# Mutating a minibinder against a PPOX class F420-dependent enzyme

The target is a PPOX class F420-dependent enzyme from Catellatospora.

Target sequence: MPILTEEDVALLNEPQLAHIAVTAFDGSPHVTAVWIDTDGEHIIFNTAKGRVKYDALVRDPRVGVSIVDRANDFRALWVKGTAELVEDGARAHIDKLSHKYLGKDYPFAKEGEERIIVRITPTAKLGQG

Starting minibinder: SNEPKFMIFMTTQLGPGLWEAIAIDANDDERMVVVRAKTKEEAERKAEKEIRRAIREAREAKQ

A model of the two together, with the target as the first chain:
């Protein structure tokens, strides 16, 4: 059975608020909000080199994902997964996410900033929505 | 010269006459504000105002 259902994929494709949990260098949990999407199999977000999430995932690829539909808190997705860091296409991907959420290209691009795709393979779906 | 940098993270209509905007510090993933207002434009304007204030207060607390 695939871990992500069609309903999970639909939720991931909407402009929902997503929270990503990673293990910081001191072993503590680090949780922040991200823009999210999917290719139907993976959960995908974007970060940059030098961010806490990036540094944490280089050392420990384990990730938790929480999404709760902002209009219906009974519609939710809670997932454990493992992250793969992908450089190719990352600049275009943050613009794609920006179009989904803001309707325009990412407005805070910084010269020299290295964007990174975080591609999460789900390993377990947790709880009930 | 160090003007606060922020982004509107998302804006959502939660119901008729009820909009929610979220703004985030461009340089600190952990600093964000959530506001609600009657229109999209009002919600985004309030979120921008509040995130700028939050960034300035955080800078002052460290100095």
């Amino acid at each position: 059975m695939p871990i992500l259902t069609e309903e999970d994929v639909a939720l991931l494709n909407e402009p929902q608020l997503a929270h990503i949990a990673v293990t910081a260098f001191d072993g503590s949990p680090h949780v922040t909000a991200v823009w999210i999407d999917t290719d139907g199999e993976h959960i995908i977000f974007n970060t940059a080199k030098g961010r806490v999430k990036y540094d944490a995932l280089v050392r420990d690829p384990r990730v938790g994902v929480s999404i709760v539909d902002r209009a219906n808190d009974f519609r939710a997705l809670w997932v454990k997964g493992t992250a793969e860091l992908v450089e190719d296409g990352a600049r275009a991907h943050i613009d794609k996410l920006s179009h989904k959420y803001l309707g325009k290209d990412y407005p805070f691009a910084k010269e020299g900033e290295e964007r990174i795709i975080v591609r999460i393979t789900p390993t377990a779906k947790l709880g009930q929505g | 010269s160090n003007e606060p940098k922020f982004m509107i993270f998302m804006t959502t209509q939660l119901g008729p006459g009820l909009w929610e905007a979220i703004a985030i510090d461009a340089n600190d993933d952990e600093r964000m504000v959530v506001v609600r207002a009657k229109t999209k434009e009002e919600a985004e304007r309030k979120a921008e105002k509040e995130i700028r204030r939050a960034i300035r207060e955080a800078r002052e607390a460290k100095q």

All structures and binding changes here came from a computational model that assessed predicted interfaces; none was measured.

1. F9I, in the binder's first strand, left computed binding about level with the starting design, which remained the reference. Phe9 had rested on the target's Leu17, Ala33, Val34 and Trp35, with a backbone hydrogen bond to Trp35. In a shifted pose, Ile9 touched only Trp35 and Leu102, and new contacts elsewhere may have compensated.

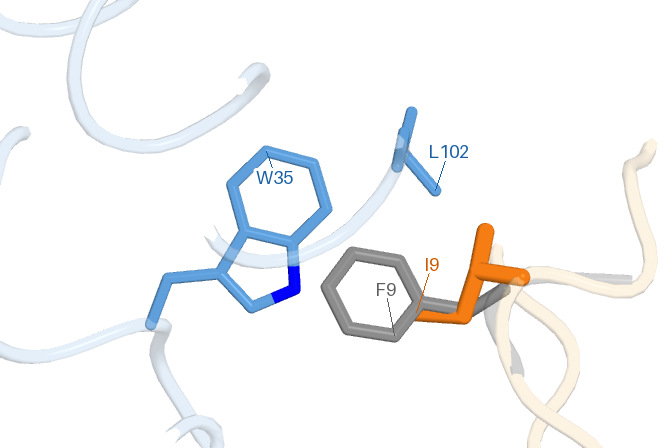
F9I near target Trp35 and Leu102, with the old binder overlaid on the new pose (old side chain gray, new orange, target blue). Each close-up shows one of several predicted models, with close polar atoms joined by dashes; the text goes by what most predictions agree on, which may be fewer bonds.

2. With M7L, in the same strand, computed binding went up sharply, and this candidate became the reference. Met7 had lain against the target's Trp35, Tyr106 and Phe108, whereas Leu7 contacted Leu102 and Phe108. The binder moved, bringing its Phe9 onto target Tyr101 and Leu102. The gain may have owed more to this new seating than to leucine itself.

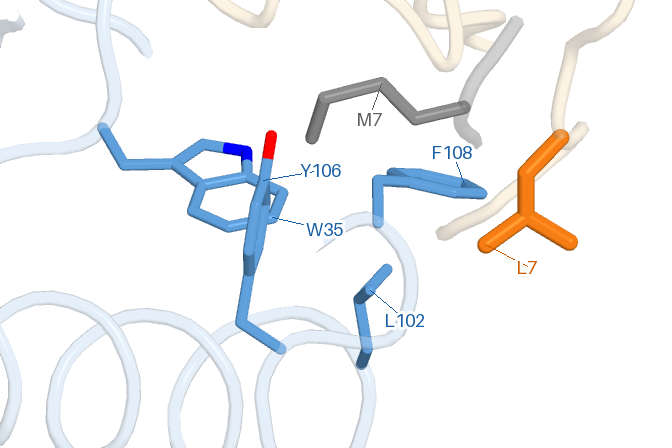
M7L with target Trp35, Leu102, Tyr106 and Phe108.

3. The loop mutation E30P gave a far poorer predicted binder. Glu30 had hydrogen-bonded to the target's Thr47 and formed salt bridges with Arg51 and Lys53. Proline, uncharged and rigid, merely grazed target Val31 as the pose changed, suggesting that the acid had been an anchor.

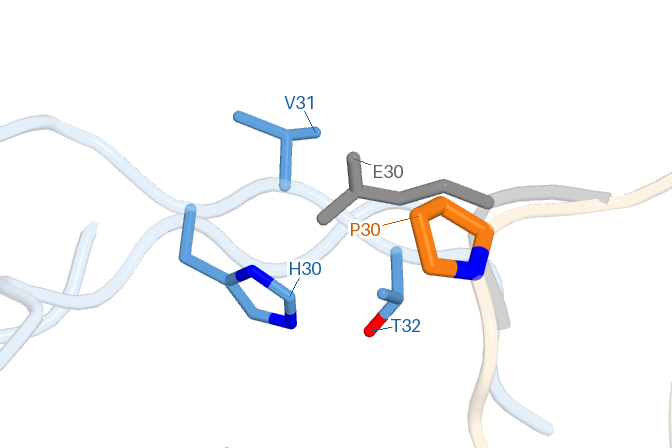
E30P near target His30, Val31 and Thr32, with the old binder overlaid on the new pose.

4. E30H also scored far below the reference. The model could not place this candidate with confidence, so its contacts were unknown. Histidine is polar but lacks a negative charge, and probably could not replace glutamate beside the target's Arg51 and Lys53.

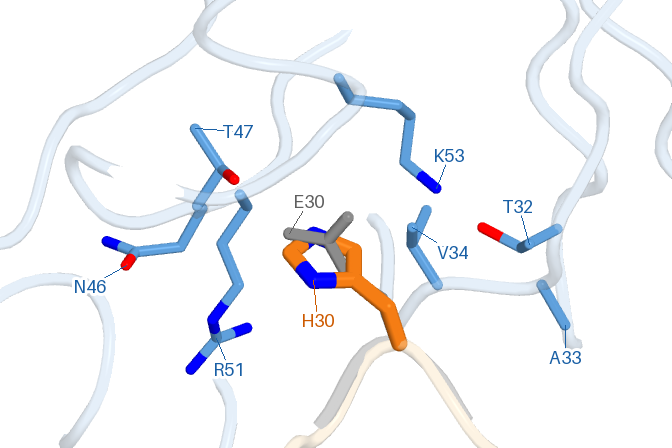
E30H, placed on the earlier pose, near target Thr47, Arg51 and Lys53.

5. Combining I24L in the second strand, D29Q in the loop and M32F in the third strand drove computed binding far down. No reliable pose emerged. In the reference, Ile24 had touched the target's Trp35, Asp29 had paired with Arg51 and Arg115, and Met32 had covered Leu17, Ala33, Val34 and Trp35. Lost charge or altered packing could each have been responsible.

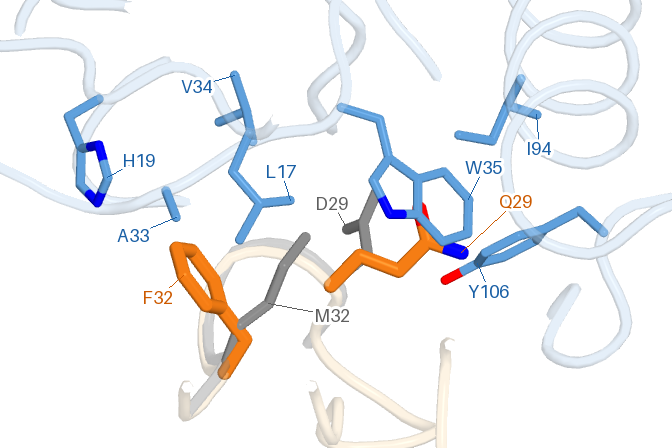
D29Q and M32F, placed on the earlier pose, near target Leu17, Trp35 and Tyr106.

6. The candidate carrying I24V, A26E and E30N was predicted to bind much more weakly. In its displaced pose, the shorter Val24 lost the target's Trp35, and neutral Asn30 made none of glutamate's salt bridges. Glu26, in the loop, gained a salt bridge to target Arg51 and a hydrogen bond to Tyr106, apparently too little to make up for the losses.

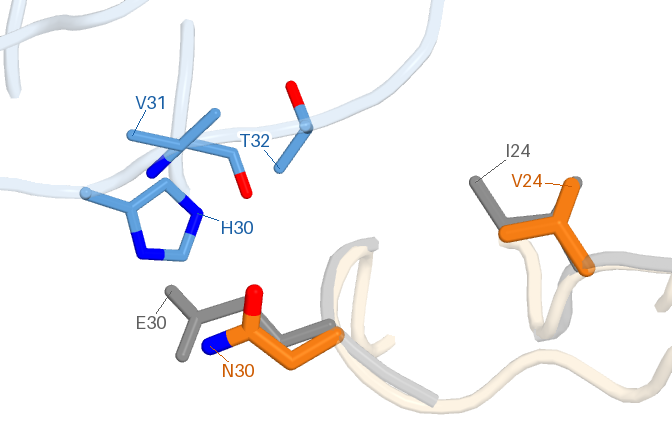
E30N and I24V with target His30, Val31 and Thr32, the old binder overlaid on the new pose.

7. L7F, E20Q and N27W together scored well below the reference. The large rings found partners: Phe7 added the target's Trp35, and Trp27 lay against Phe108 and Lys110. However, Asn27's backbone hydrogen bond to Lys110 disappeared, as did the salt bridge from second-strand Glu20 to target Arg70. The pose also moved, and no single mutation could be blamed.

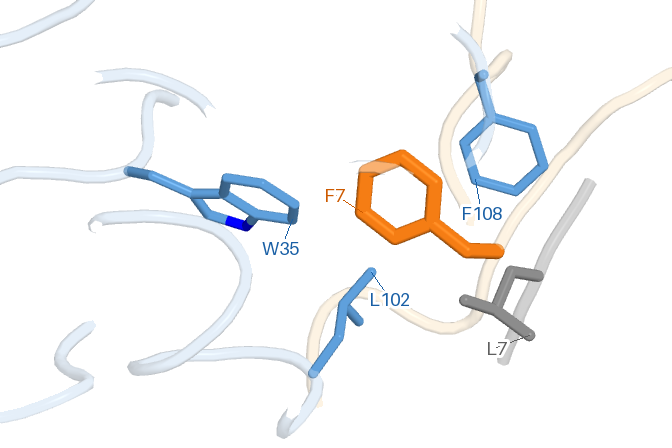
L7F with target Trp35, Leu102 and Phe108.

8. A26E alone made a better predicted binder and was carried forward as the reference. Glu26 leaned on the target's Phe108 just as Ala26 had, so the contacts did not explain the gain. An extra negative charge may have suited the basic target residues around this loop.

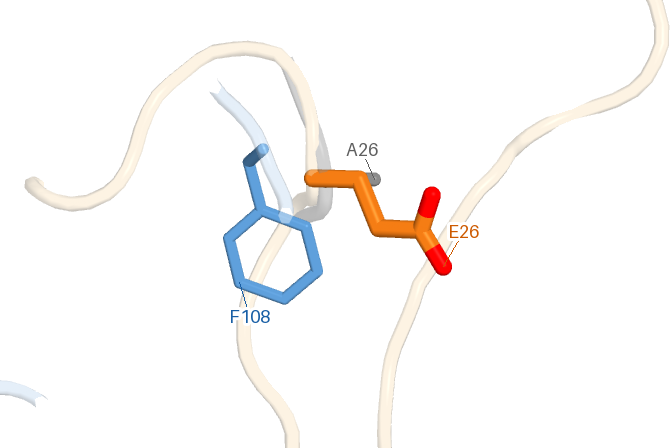
A26E beside target Phe108.

9. After I24A, computed binding dropped steeply. Ile24 had packed against the target's Trp35 and Phe108, but alanine held no lasting contact and the binder shifted. These aromatic rings seemed to need a hydrophobic partner with enough reach, consistent with valine's lost contact in candidate 6.

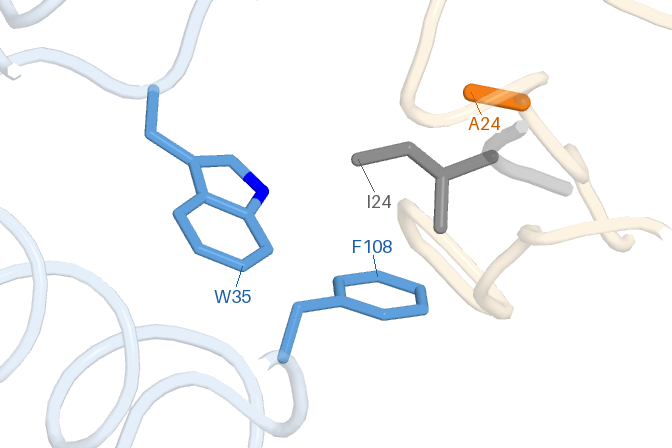
I24A with target Trp35 and Phe108.

10. M32V was likewise a much poorer predicted binder. The long, flexible Met32 had spread across the target's Leu17, Ala33, Val34 and Trp35, while the short, branched valine engaged none of them steadily. The pose changed and binder Ile24 also lost its aromatic partners, so methionine probably supported the neighboring packing too.

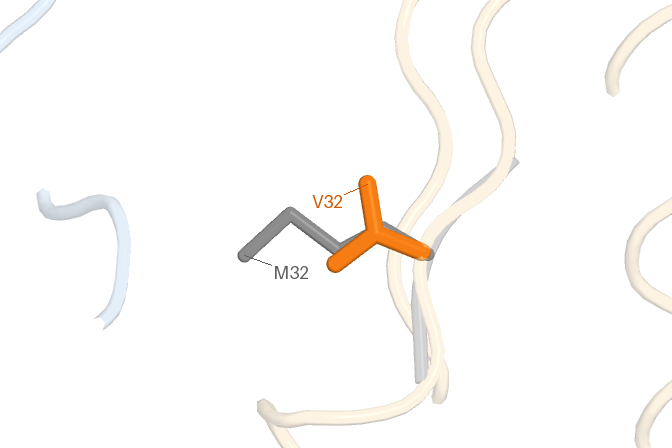
M32V, with the old binder overlaid on the new pose and no target residue close enough to draw.

11. With I22E in the second strand, E30D in the loop and V34A in the third strand, computed binding went down a long way. Glu22 kept isoleucine's contact with the target's Leu17 and added a salt bridge to Arg70, but Asp30 lost the salt bridge to Arg51 and the backbone hydrogen bond to Thr32. Binder position 34 only brushed Leu17 either way. Binder Met32 also lost Leu17, hinting that charge beside this hydrophobic patch carried a cost.

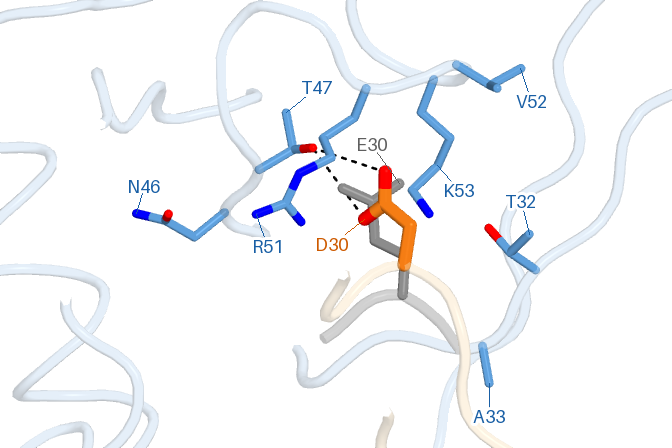
E30D with target Thr32, Thr47, Arg51 and Lys53.

12. E30D by itself was predicted to bind more weakly, though the loss was smaller. Asp30 kept salt bridges to the target's Arg51 and Lys53 but gave up the hydrogen bonds to Thr32 and Thr47. Aspartate is one methylene shorter than glutamate, so length appeared to matter as well as charge.

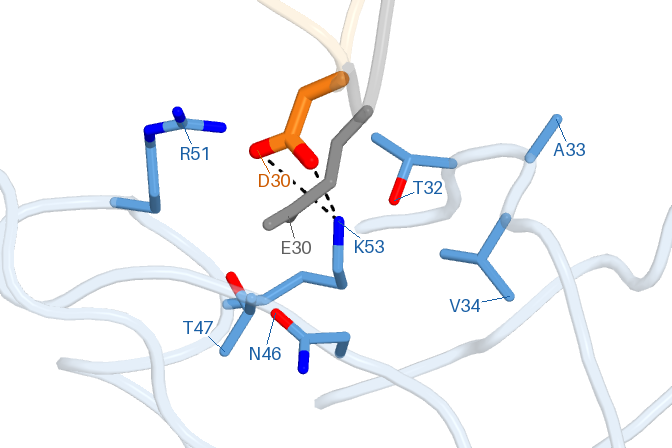
E30D among target Thr32, Thr47, Arg51 and Lys53.

13. I22M scored about the same as the reference and was not kept. Met22 preserved the contact with the target's Leu17 and also reached Arg70. The site seemed to accept either hydrophobic shape, with no evident reward for the added contact.

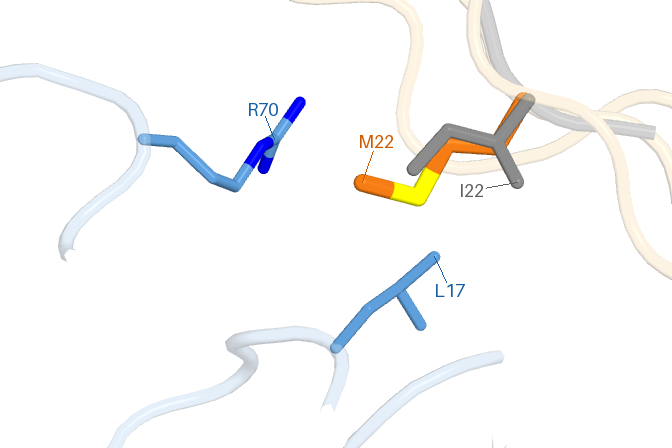
I22M with target Leu17 and Arg70.

14. E30T sent computed binding far down. In an altered pose, the small, neutral threonine only skimmed the target's His30 and Thr32, leaving Thr47, Arg51 and Lys53 behind. A hydroxyl was evidently no substitute for a carboxylate here.

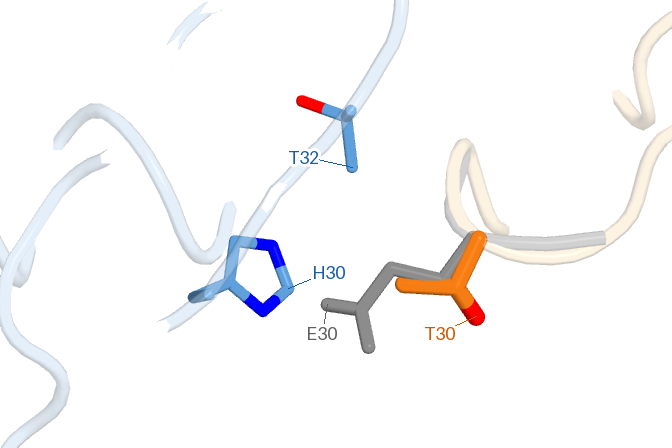
E30T near target His30 and Thr32, with the old binder overlaid on the new pose.

15. E30H, M32V and V34I in combination made a far poorer predicted binder, for which the model found no trustworthy placement. The first two mutations had each been very costly alone, probably by removing the acidic anchor and the methionine packing. The effect of binder Ile34 could not be separated.

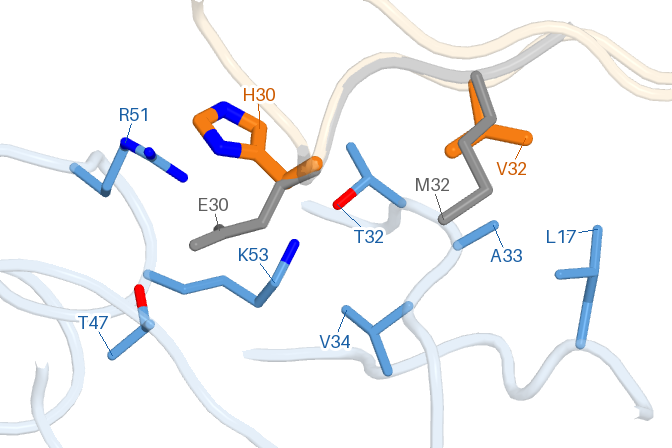
E30H and M32V, placed on the earlier pose, near target Leu17, Trp35, Arg51 and Lys53.

16. The candidate with L7M, L14W and I24M was predicted to bind more tightly and became the reference. In the first strand, Leu14 had hardly reached the target's Arg70, whereas Trp14 packed against both Arg70 and Ala71. Met7 retained target Leu102 and Phe108, and Met24 retained Trp35 and Phe108. A broad indole ring suits an arginine side chain and was a plausible source of the gain, but no candidate tested it alone.

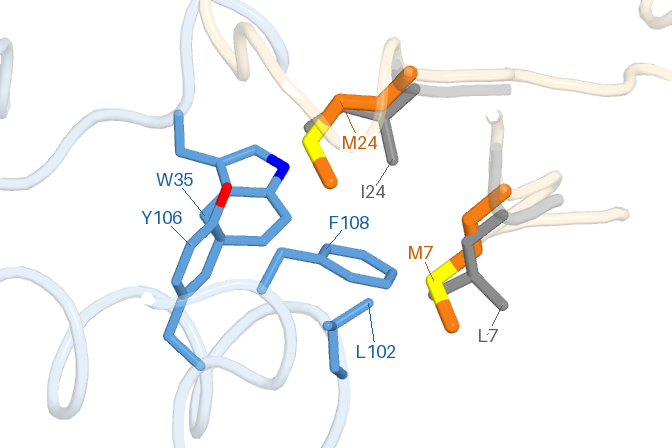
L7M and I24M with target Trp35, Leu102, Tyr106 and Phe108.

17. T12L, I22Q and E26Q together scored far below the reference. Leucine, in the first strand, could not make Thr12's hydrogen bond to the target's Arg70. Gln22 kept target Leu17 but lost Arg70, and Gln26 still touched Phe108 without the negative charge. Binder Met10 also left Arg70, while binder Arg36 came near its like charge. A weakened grip on that arginine was a likely contributor, though the mutations were not separated.

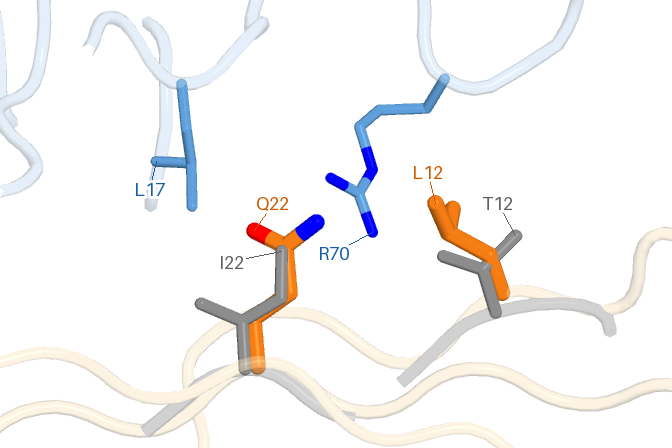
I22Q and T12L with target Leu17 and Arg70.

The best design was candidate 16, a far better predicted binder than the start, with a confidently modelled interface. It differed from the start by L14W, I24M and A26E, since position 7 had returned to methionine.

Final sequence: SNEPKFMIFMTTQWGPGLWEAIAMDENDDERMVVVRAKTKEEAERKAEKEIRRAIREAREAKQ

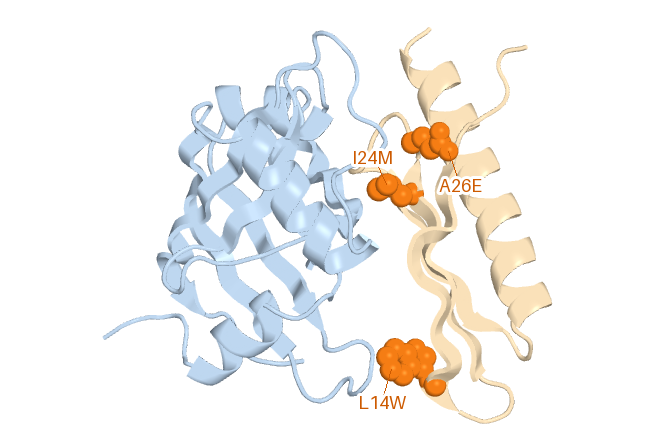
The final complex, with the target pale blue, the binder pale orange and side chains that differ from the start as orange spheres.

The predictions favored an acidic binder loop facing the target's Arg51, Lys53 and Arg115. Glu30 was the clearest requirement, since every replacement lowered computed binding, even aspartate. Asp28 and Asp29 supplied further salt bridges, and glutamate was preferred to alanine at position 26.

They also favored hydrophobic side chains with reach: Met32 across the target's Leu17 and Ala33 to Trp35, isoleucine or methionine at 24 against Trp35 and Phe108, and leucine or methionine at 7 against Leu102 and Phe108. Phenylalanine and isoleucine were comparable at 9, as were isoleucine and methionine at 22. Around target Arg70, the best design combined a hydrogen bond from Thr12, a salt bridge from Glu20 and packing from Trp14, although none was tested in isolation.

The model argued most clearly against losing the charge or length of Glu30 and against shrinking position 24 or 32. Evidence against polar residues at 22, or against removing Arg70's polar partners, came only from combined mutations.